The target is a DUF4242 domain-containing protein from *Dethiobacter alkaliphilus*, and the starting design is a nanobody. The structures described here are computational models, and each outcome reflects a predicted interface score, not a measured affinity.

Target sequence: MPLFLIKRNFGKITDEQLGSKASTSKKVCSAMPGVTWVRSYLSLENDEKVTYCIYEAPDADTVAKQAKDAGLPADEVIPLEAEIDPDTVQ

Starting design: QVQLVETGGGSVQAGDSLTLSCAASERIPSIIIMGWYRQVPGKEREPVAALQIKTGGTNYADSVEGRFTISRDNAKNTMYLRMSSLKPEDTAVYYCAALYREENGDSEFYWGQGTQVTVSS

Predicted starting complex, target first:
Amino acid sequence: MPLFLIKRNFGKITDEQLGSKASTSKKVCSAMPGVTWVRSYLSLENDEKVTYCIYEAPDADTVAKQAKDAGLPADEVIPLEAEIDPDTVQ
Amino acid sequence: QVQLVETGGGSVQAGDSLTLSCAASERIPSIIIMGWYRQVPGKEREPVAALQIKTGGTNYADSVEGRFTISRDNAKNTMYLRMSSLKPEDTAVYYCAALYREENGDSEFYWGQGTQVTVSS
């Protein structure tokens, strides 16, 4: 299953508002066969909440549709080709 | 309080078709996704088909792609799952669900009580 990195700039929302959006995203993904939220990382960039989310999905269009339905930004959607794990590097 | 009621389950033979219906007791505003899940005893409930309300997109589990079709009749607050070419592996309790957005921005599921589908070889 392909992986995607999604950059999302939520602006200056509160932690509570971000939690609500994350809860909705989880519920949307639970309803969509073939879409899995793997994990996200939160960054504070100029006091704006920015997330870098890793999703499994069949294609970028499915990621974009999920974002629209969940009410989430999808400022960048980048296909990921491989995972590079230090433990497997020689 | 909104209730979802599934109907149309039953026992059929492999290769048969069956249509499940999911009726809401009242109109649900601000629906995000409607969908069908199924559960085999001893396993987790799994999503089968989803209808994304805003975009009109559909998603299907690989095991049912090309055989099942999800649709909705907005006028009757009813969602359907048309199942064709049924296999014994499709035997499960089928649940309908609707995810909606509350005015405060939170989201919640409404769930049906489930309807049994049994497919004999």
């Amino acid at each position: 299953m392909p992986l995607f990195l999604i950059k999302r700039n939520f602006g200056k929302i509160t932690d509570e508002q971000l939690g609500s959006k994350a809860s909705t995203s989880k519920k949307v993904c639970s309803a969509m066969p073939g879409v899995t939220w793997v994990r996200s990382y939160l960054s504070l960039e100029n006091d704006e909440k920015v997330t870098y989310c890793i999703y499994e999905a069949p294609d970028a269009d499915t990621v974009a549709k999920q974002a629209k339905d969940a009410g989430l930004p999808a400022d960048e959607v980048i296909p990921l080709e491989a995972e590079i794990d230090p433990d497997t590097v020689q | 309080q909104v209730q979802l009621v599934e109907t149309g389950g039953g026992s059929v033979q492999a290769g048969d078709s069956l249509t499940l219906s999911c009726a809401a007791s009242e109109r649900i505003p601000s629906i995000i996704i409607m969908g069908w899940y199924r559960q085999v005893p001893g396993k987790e409930r799994e999503p089968v088909a989803a209808l994304q309300i805003k975009t009109g997109g559909t998603n299907y589990a690989d095991s049912v792609e090309g055989r099942f079709t999800i649709s909705r009749d907005n006028a009757k607050n009813t969602m359907y799952l048309r199942m064709s070419s049924l296999k014994p592996e499709d035997t499960a309790v089928y649940y309908c669900a609707a995810l909606y957005r509350e005015e405060n921005g939170d989201s919640e599921f409404y769930w049906g009580q489930g309807t049994q589908v049994t497919v004999s070889s």

In its predicted pose, the starting design sat across two helices of the target and the loop that follows the first. CDR1 placed I32 against target D69, and I33 against target V28, A31 and M32. From the framework, Y37 hydrogen-bonded to the backbone of target S30 and A31, while P47 touched target P33. In CDR2, Q52 met target M32 and D69, and T55 lay on target K68. CDR3 covered the first helix: L99 rested on target K27 and V28, G105 and D106 hydrogen-bonded to target S20, S107 to target T24 and K27, and F109 lay over target K27. The site therefore mixed a small apolar patch with lysines and one exposed acid, D69.

The first variant carried the swap F109W in CDR3. It was worth a look, because it was predicted to impair binding to the target. F109 had lain against target K27, whereas the model gave W109 no dependable position. Tryptophan is also aromatic but larger, and the extra bulk may have been hard to accommodate. The starting design remained the running best.

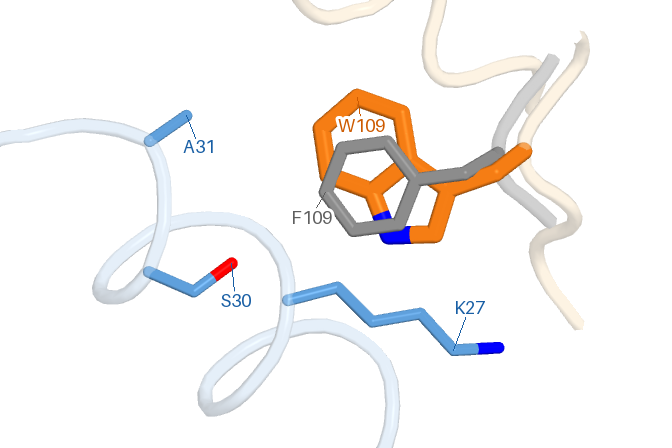
Close-up of F109W, with the old side chain in gray, the new one in orange and target residues K27, S30 and A31 in blue. Here and below, any dashes link polar atoms that lie close in one sampled model; the discussion ignores those that don't recur across predictions.

The next variant carried T55S in CDR2. With this swap, the binder was predicted to form a stronger interaction with the target than the running best did. T55 had rested on target K68; S55 lay on target K65 instead and hydrogen-bonded to target D69 through both side chain and backbone. The backbone of neighboring K54 also bonded to D69, while I33 lost its contact with target V28. Serine keeps the hydroxyl in a smaller side chain, which may have let the loop settle closer to the acid. T55S was carried forward.

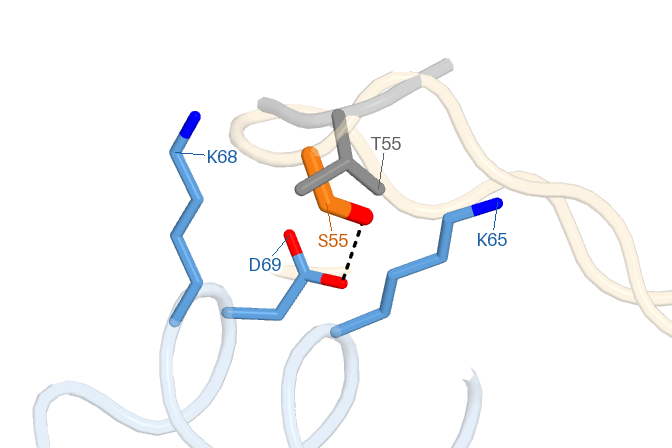
Close-up of T55S, with target residues K65, K68 and D69.

A double variant combined I33F in CDR1 with L99E in CDR3. The mutant was expected to bind the target far less avidly than the running best. I33 had touched target A31 and M32, and L99 target K27 and V28; neither replacement was placed reliably. Glutamate brings a charge to a spot where leucine had met apolar V28, a likely source of trouble, though the two swaps were not separated. Neither was kept.

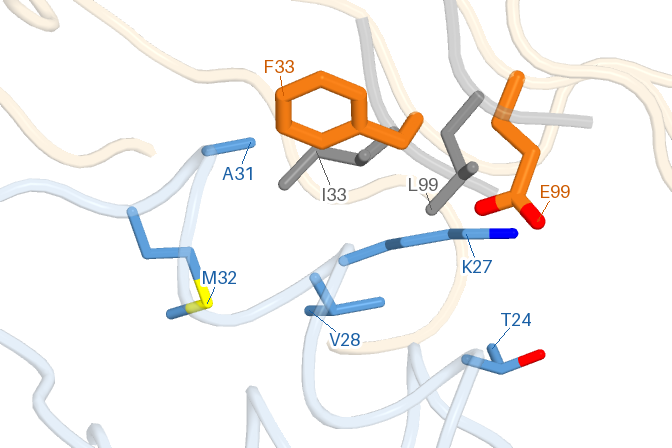
Close-up of L99E and I33F, with the variant laid onto the earlier design's pose and target residues T24, K27, V28, A31 and M32 shown.

Another double variant paired K54Q in CDR2 with S107Y in CDR3. It was worth a look, because it was predicted to improve binding to the target by a large margin. K54 had lain near target K68 and D69, with a backbone bond to D69; Q54 kept only faint contact with them. S107 gave up its bond to target T24, but Y107 reached target T24, V28 and A70, and its side chain bonded to the backbone of D69. E108 gained a salt bridge with target K27, while D106 lost its bond to S20. Tyrosine's larger surface may have helped, as may removing a positive charge from beside K68. Both swaps were carried forward.

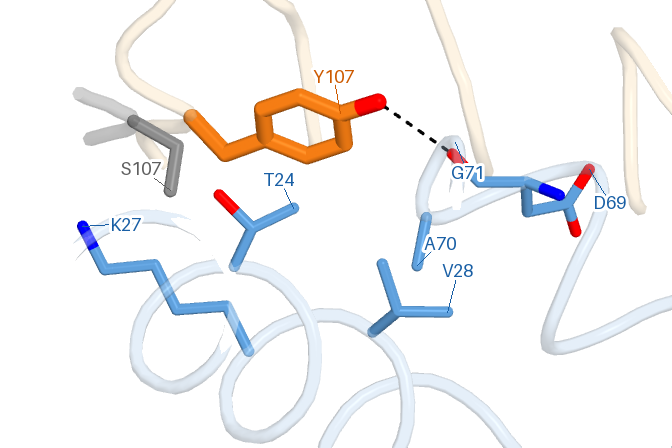
Close-up of S107Y, with target residues T24, K27, V28, D69, A70 and G71.

The following variant joined I33V in CDR1 to G57S in CDR2. Carrying both, the binder was predicted to form a much weaker interaction with the target than the running best. I33 had covered target A31 and M32, and G57 had only grazed target K65; the model placed neither new residue with confidence. Valine is smaller than isoleucine and may have filled the apolar patch less well. The running best was unchanged.

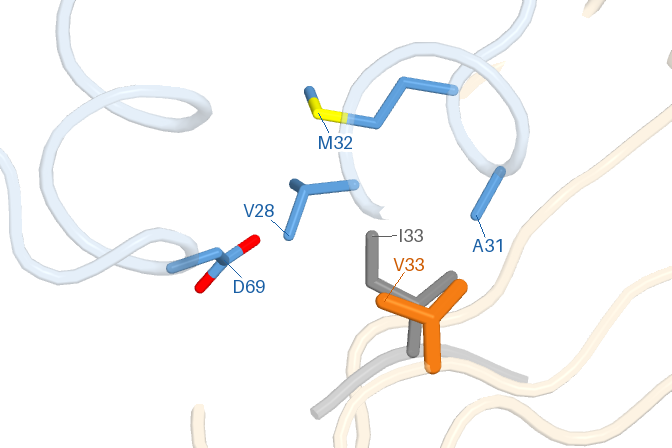
Close-up of I33V, with target residues V28, A31, M32 and D69.

The same two swaps, I33V and G57S, were then combined with Y107S. This mutant, too, was expected to bind the target far less avidly than the running best. Y107 had spanned target T24, V28 and A70 and bonded to K27 and D69, but none of the three new residues had a trustworthy position. The smaller valine may again have mattered, though the share of each swap is unknown. None was kept.

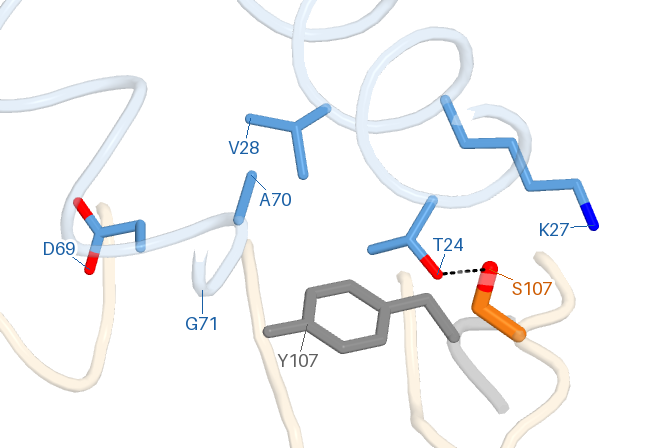
Close-up of Y107S, with target residues T24, K27, V28, D69, A70 and G71.

A triple variant carried G56L and N59K in CDR2 and Y107K in CDR3. It was worth a look, because it was predicted to impair binding to the target severely. G56 had lightly touched target K65, N59 had met target P33, and Y107 had held its broad contact on the first helix and D69. No replacement was placed reliably. Two added lysines facing a lysine-rich surface may have been repelled. All three swaps were dropped.

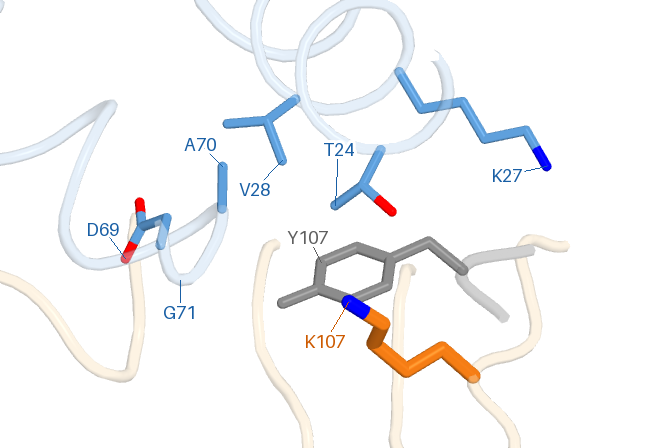
Close-up of Y107K, with the variant laid onto the earlier design's pose and target residues T24, K27, V28, D69, A70 and G71 shown.

The next triple variant carried Q52G and Q54I in CDR2, with Y107S in CDR3. With these swaps, the binder was predicted to form a stronger interaction with the target than the running best. Q52 had touched target K65 and bonded to D69; G52 merely brushed D69. I54 lay on target K68, and its backbone bonded to D69. S107 restored the hydrogen bond to target T24 and kept the backbone bond to K27, while G105 regained its backbone bond to S20. Isoleucine may suit the carbon chain of K68, but the gain belongs to the set. All three were carried forward.

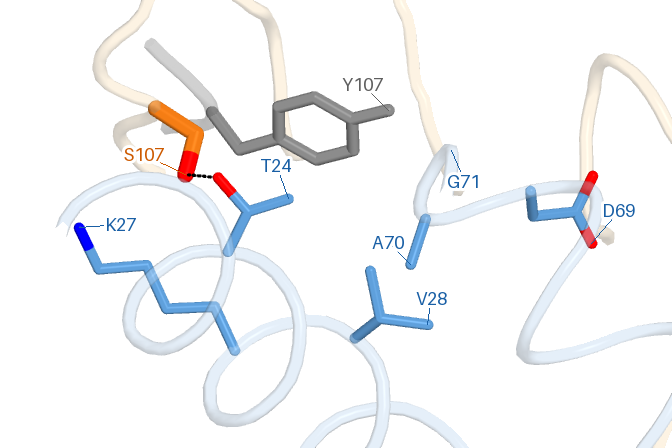
Close-up of Y107S, with target residues T24, K27, V28, D69, A70 and G71.

Another variant combined I28L in CDR1 with E102D and F109W in CDR3. The mutant was expected to bind the target less avidly than the running best. Positions 28 and 102 had no steady contact with the target before or after. W109 kept F109's contact with target K27 and added A31, but I33 left A31 and M32 for D69, and Y37 lost its bond to S30. The bulkier ring may have disturbed its surroundings. No swap was kept.

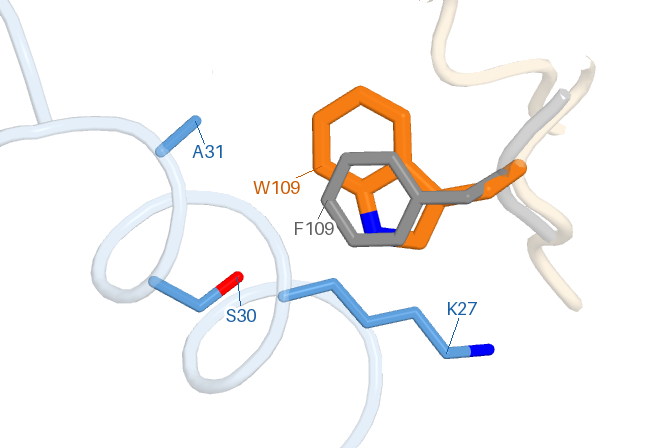
Close-up of F109W, with target residues K27, S30 and A31.

I33V, G57S and F109W were next tried together. The combination was worth a look, because it was predicted to impair binding to the target. V33 moved from target A31 and M32 to V28, S57 gained contact with K65, and W109 covered both K27 and A31. Against this, E108 lost its salt bridge with target K27 and A61 its contact with P33. Losing that charge pairing may have outweighed the added contacts. The running best stood.

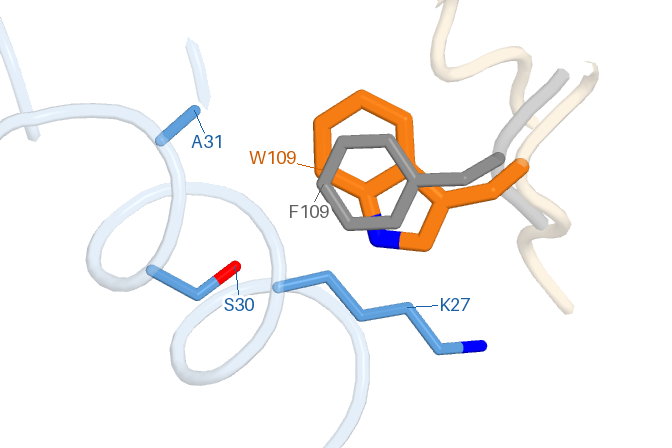
Close-up of F109W, with target residues K27, S30 and A31.

A CDR2 variant paired G52S with S55T. Carrying them, the binder was predicted to form a far weaker interaction with the target than the running best. S52 gained a hydrogen bond to target D69, but T55 lost both of S55's bonds to that residue and its contact with K65. I54 lost its backbone bond to D69 as well. The bulkier residues may have shifted the loop. Neither swap was kept.

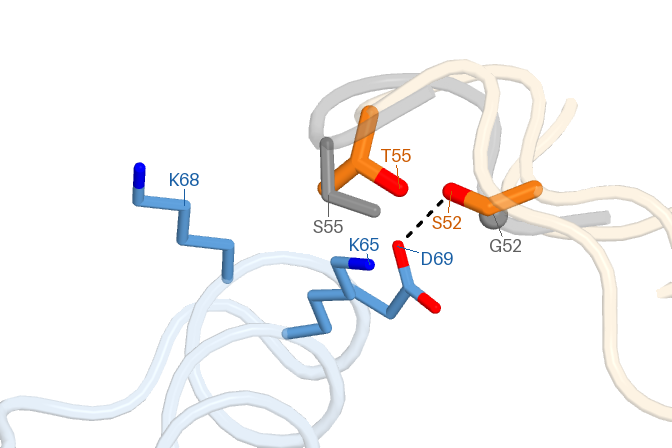
Close-up of S55T and G52S, with target residues K65, K68 and D69.

The next variant carried S55R in CDR2 with R101K and D106F in CDR3. The mutant was expected to bind the target far less avidly than the running best. R55 replaced serine's hydrogen bonds with a salt bridge to target D69, but its positive charge sat close to K65. I54 lost both its contact with K68 and its backbone bond to D69. K101 had no steady contact, and F106 exchanged the bond to target S20 for contact with G19, S20 and S23. Repulsion from K65 may have contributed. All three were dropped.

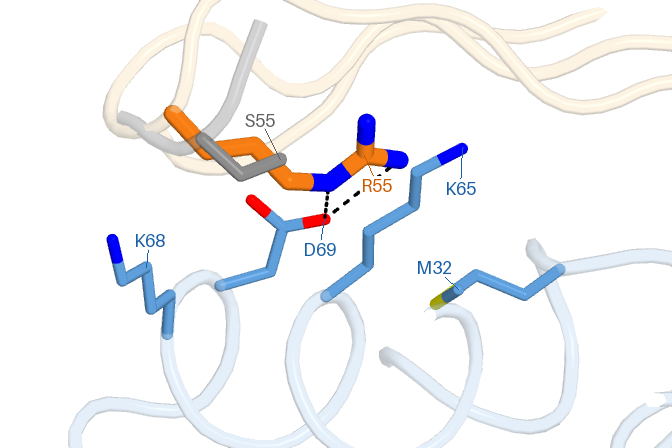
Close-up of S55R, with target residues M32, K65, K68 and D69.

G52A was then tested alone. It was worth a look, because it was predicted to impair binding to the target severely. A52 brushed target D69 just as G52 had, but I33 and A50 lost contact with target M32, and I54 lost its backbone bond to D69. Even one added methyl group may have been too much here. Glycine stayed.

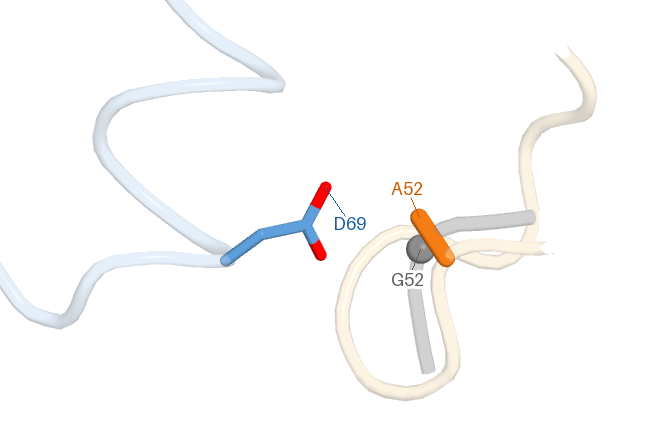
Close-up of G52A, with target residue D69.

I32Y in CDR1 was combined with S107D in CDR3. With both, the binder was predicted to form a weaker interaction with the target than the running best. Y32 made firmer contact with target V28, D69 and A70, and D107 reproduced serine's contacts with T24 and K27. Elsewhere, I33 and Y37 lost contact with target A31, and A61 with P33. The larger tyrosine may have displaced them. Neither swap was kept.

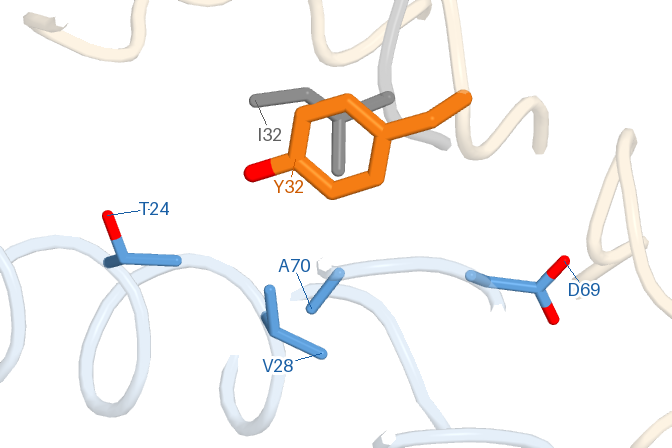
Close-up of I32Y, with target residues T24, V28, D69 and A70.

A further variant joined G52Y, R101I and F109H. The mutant was expected to bind the target far less avidly than the running best. G52 and R101 had made only light contact with the target, while F109 had covered K27; none of the new residues was placed dependably. Tyrosine's bulk at position 52 is a plausible problem, but the swaps were not separated. All were dropped.

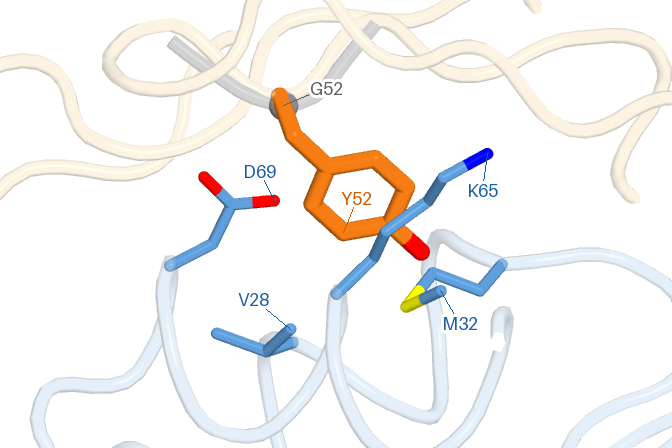
Close-up of G52Y, with the variant laid onto the earlier design's pose and target residues V28, M32, K65 and D69 shown.

D106S, in CDR3, was tested by itself. It was worth a look, because it was predicted to leave binding to the target about the same. D106 had hydrogen-bonded to target S20, and S106 only skimmed it. That bond apparently contributed little. With no clear gain, the swap was not carried forward.

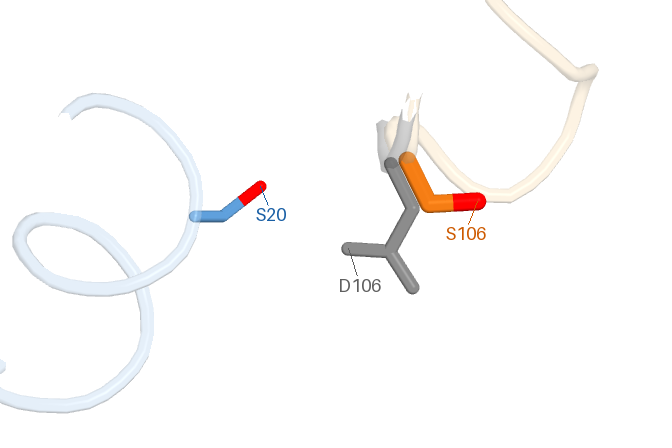
Close-up of D106S, with target residue S20.

S107N was also tested alone. Carrying it, the binder was predicted to form a weaker interaction with the target than the running best. N107 kept serine's contacts with target T24 and K27 and added a side-chain bond to K27, but G105 and D106 both lost their bonds to S20. The gain at K27 may not have repaid those losses. S107 stayed.

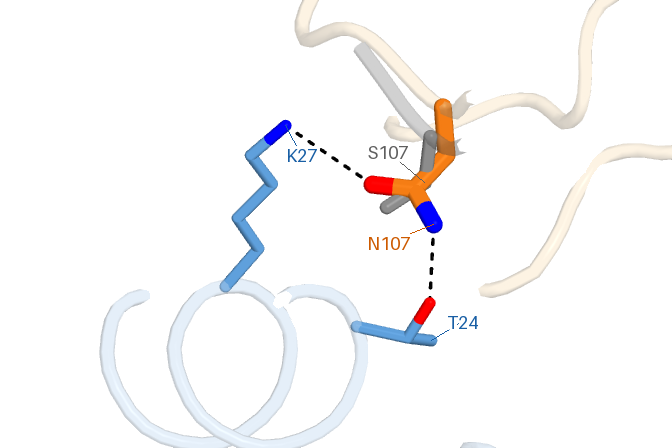
Close-up of S107N, with target residues T24 and K27.

The overall best was therefore the design that emerged from the Q52G, Q54I and Y107S variant. It differed from the start by Q52G, K54I and T55S, and was predicted to be far better.

Best design: QVQLVETGGGSVQAGDSLTLSCAASERIPSIIIMGWYRQVPGKEREPVAALGIISGGTNYADSVEGRFTISRDNAKNTMYLRMSSLKPEDTAVYYCAALYREENGDSEFYWGQGTQVTVSS

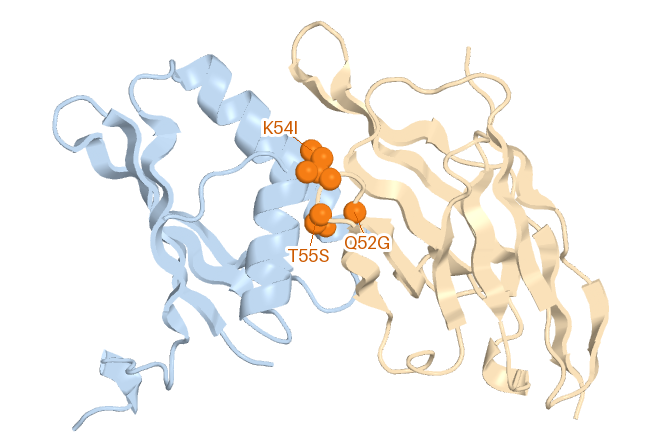
The whole final complex, with the target in pale blue, the binder in pale orange and the side chains that differ from the start as orange spheres.

For this target, the predictions favored a compact CDR2 around D69. Serine at 55 was supported by a single swap, and its bonds to D69 were lost with threonine. Glycine at 52 was preferred, since alanine alone was far worse. Isoleucine at 54 suited K68 and D69, though it was never isolated. In CDR3, phenylalanine at 109 was favored over tryptophan against K27. Serine at 107 served T24 and K27 better than asparagine did, although tyrosine also did well in an earlier background. Position 106 tolerated serine. The apolar patch at V28, A31 and M32 appeared to want isoleucine at 33 and leucine at 99, but their replacements were tested only in combinations. The predictions advised against bulk at 52 and, more tentatively, against extra positive charge near K65 and K68 or a charged residue at 99. New contacts alone were a poor guide: several variants gained some and were still predicted to bind less well.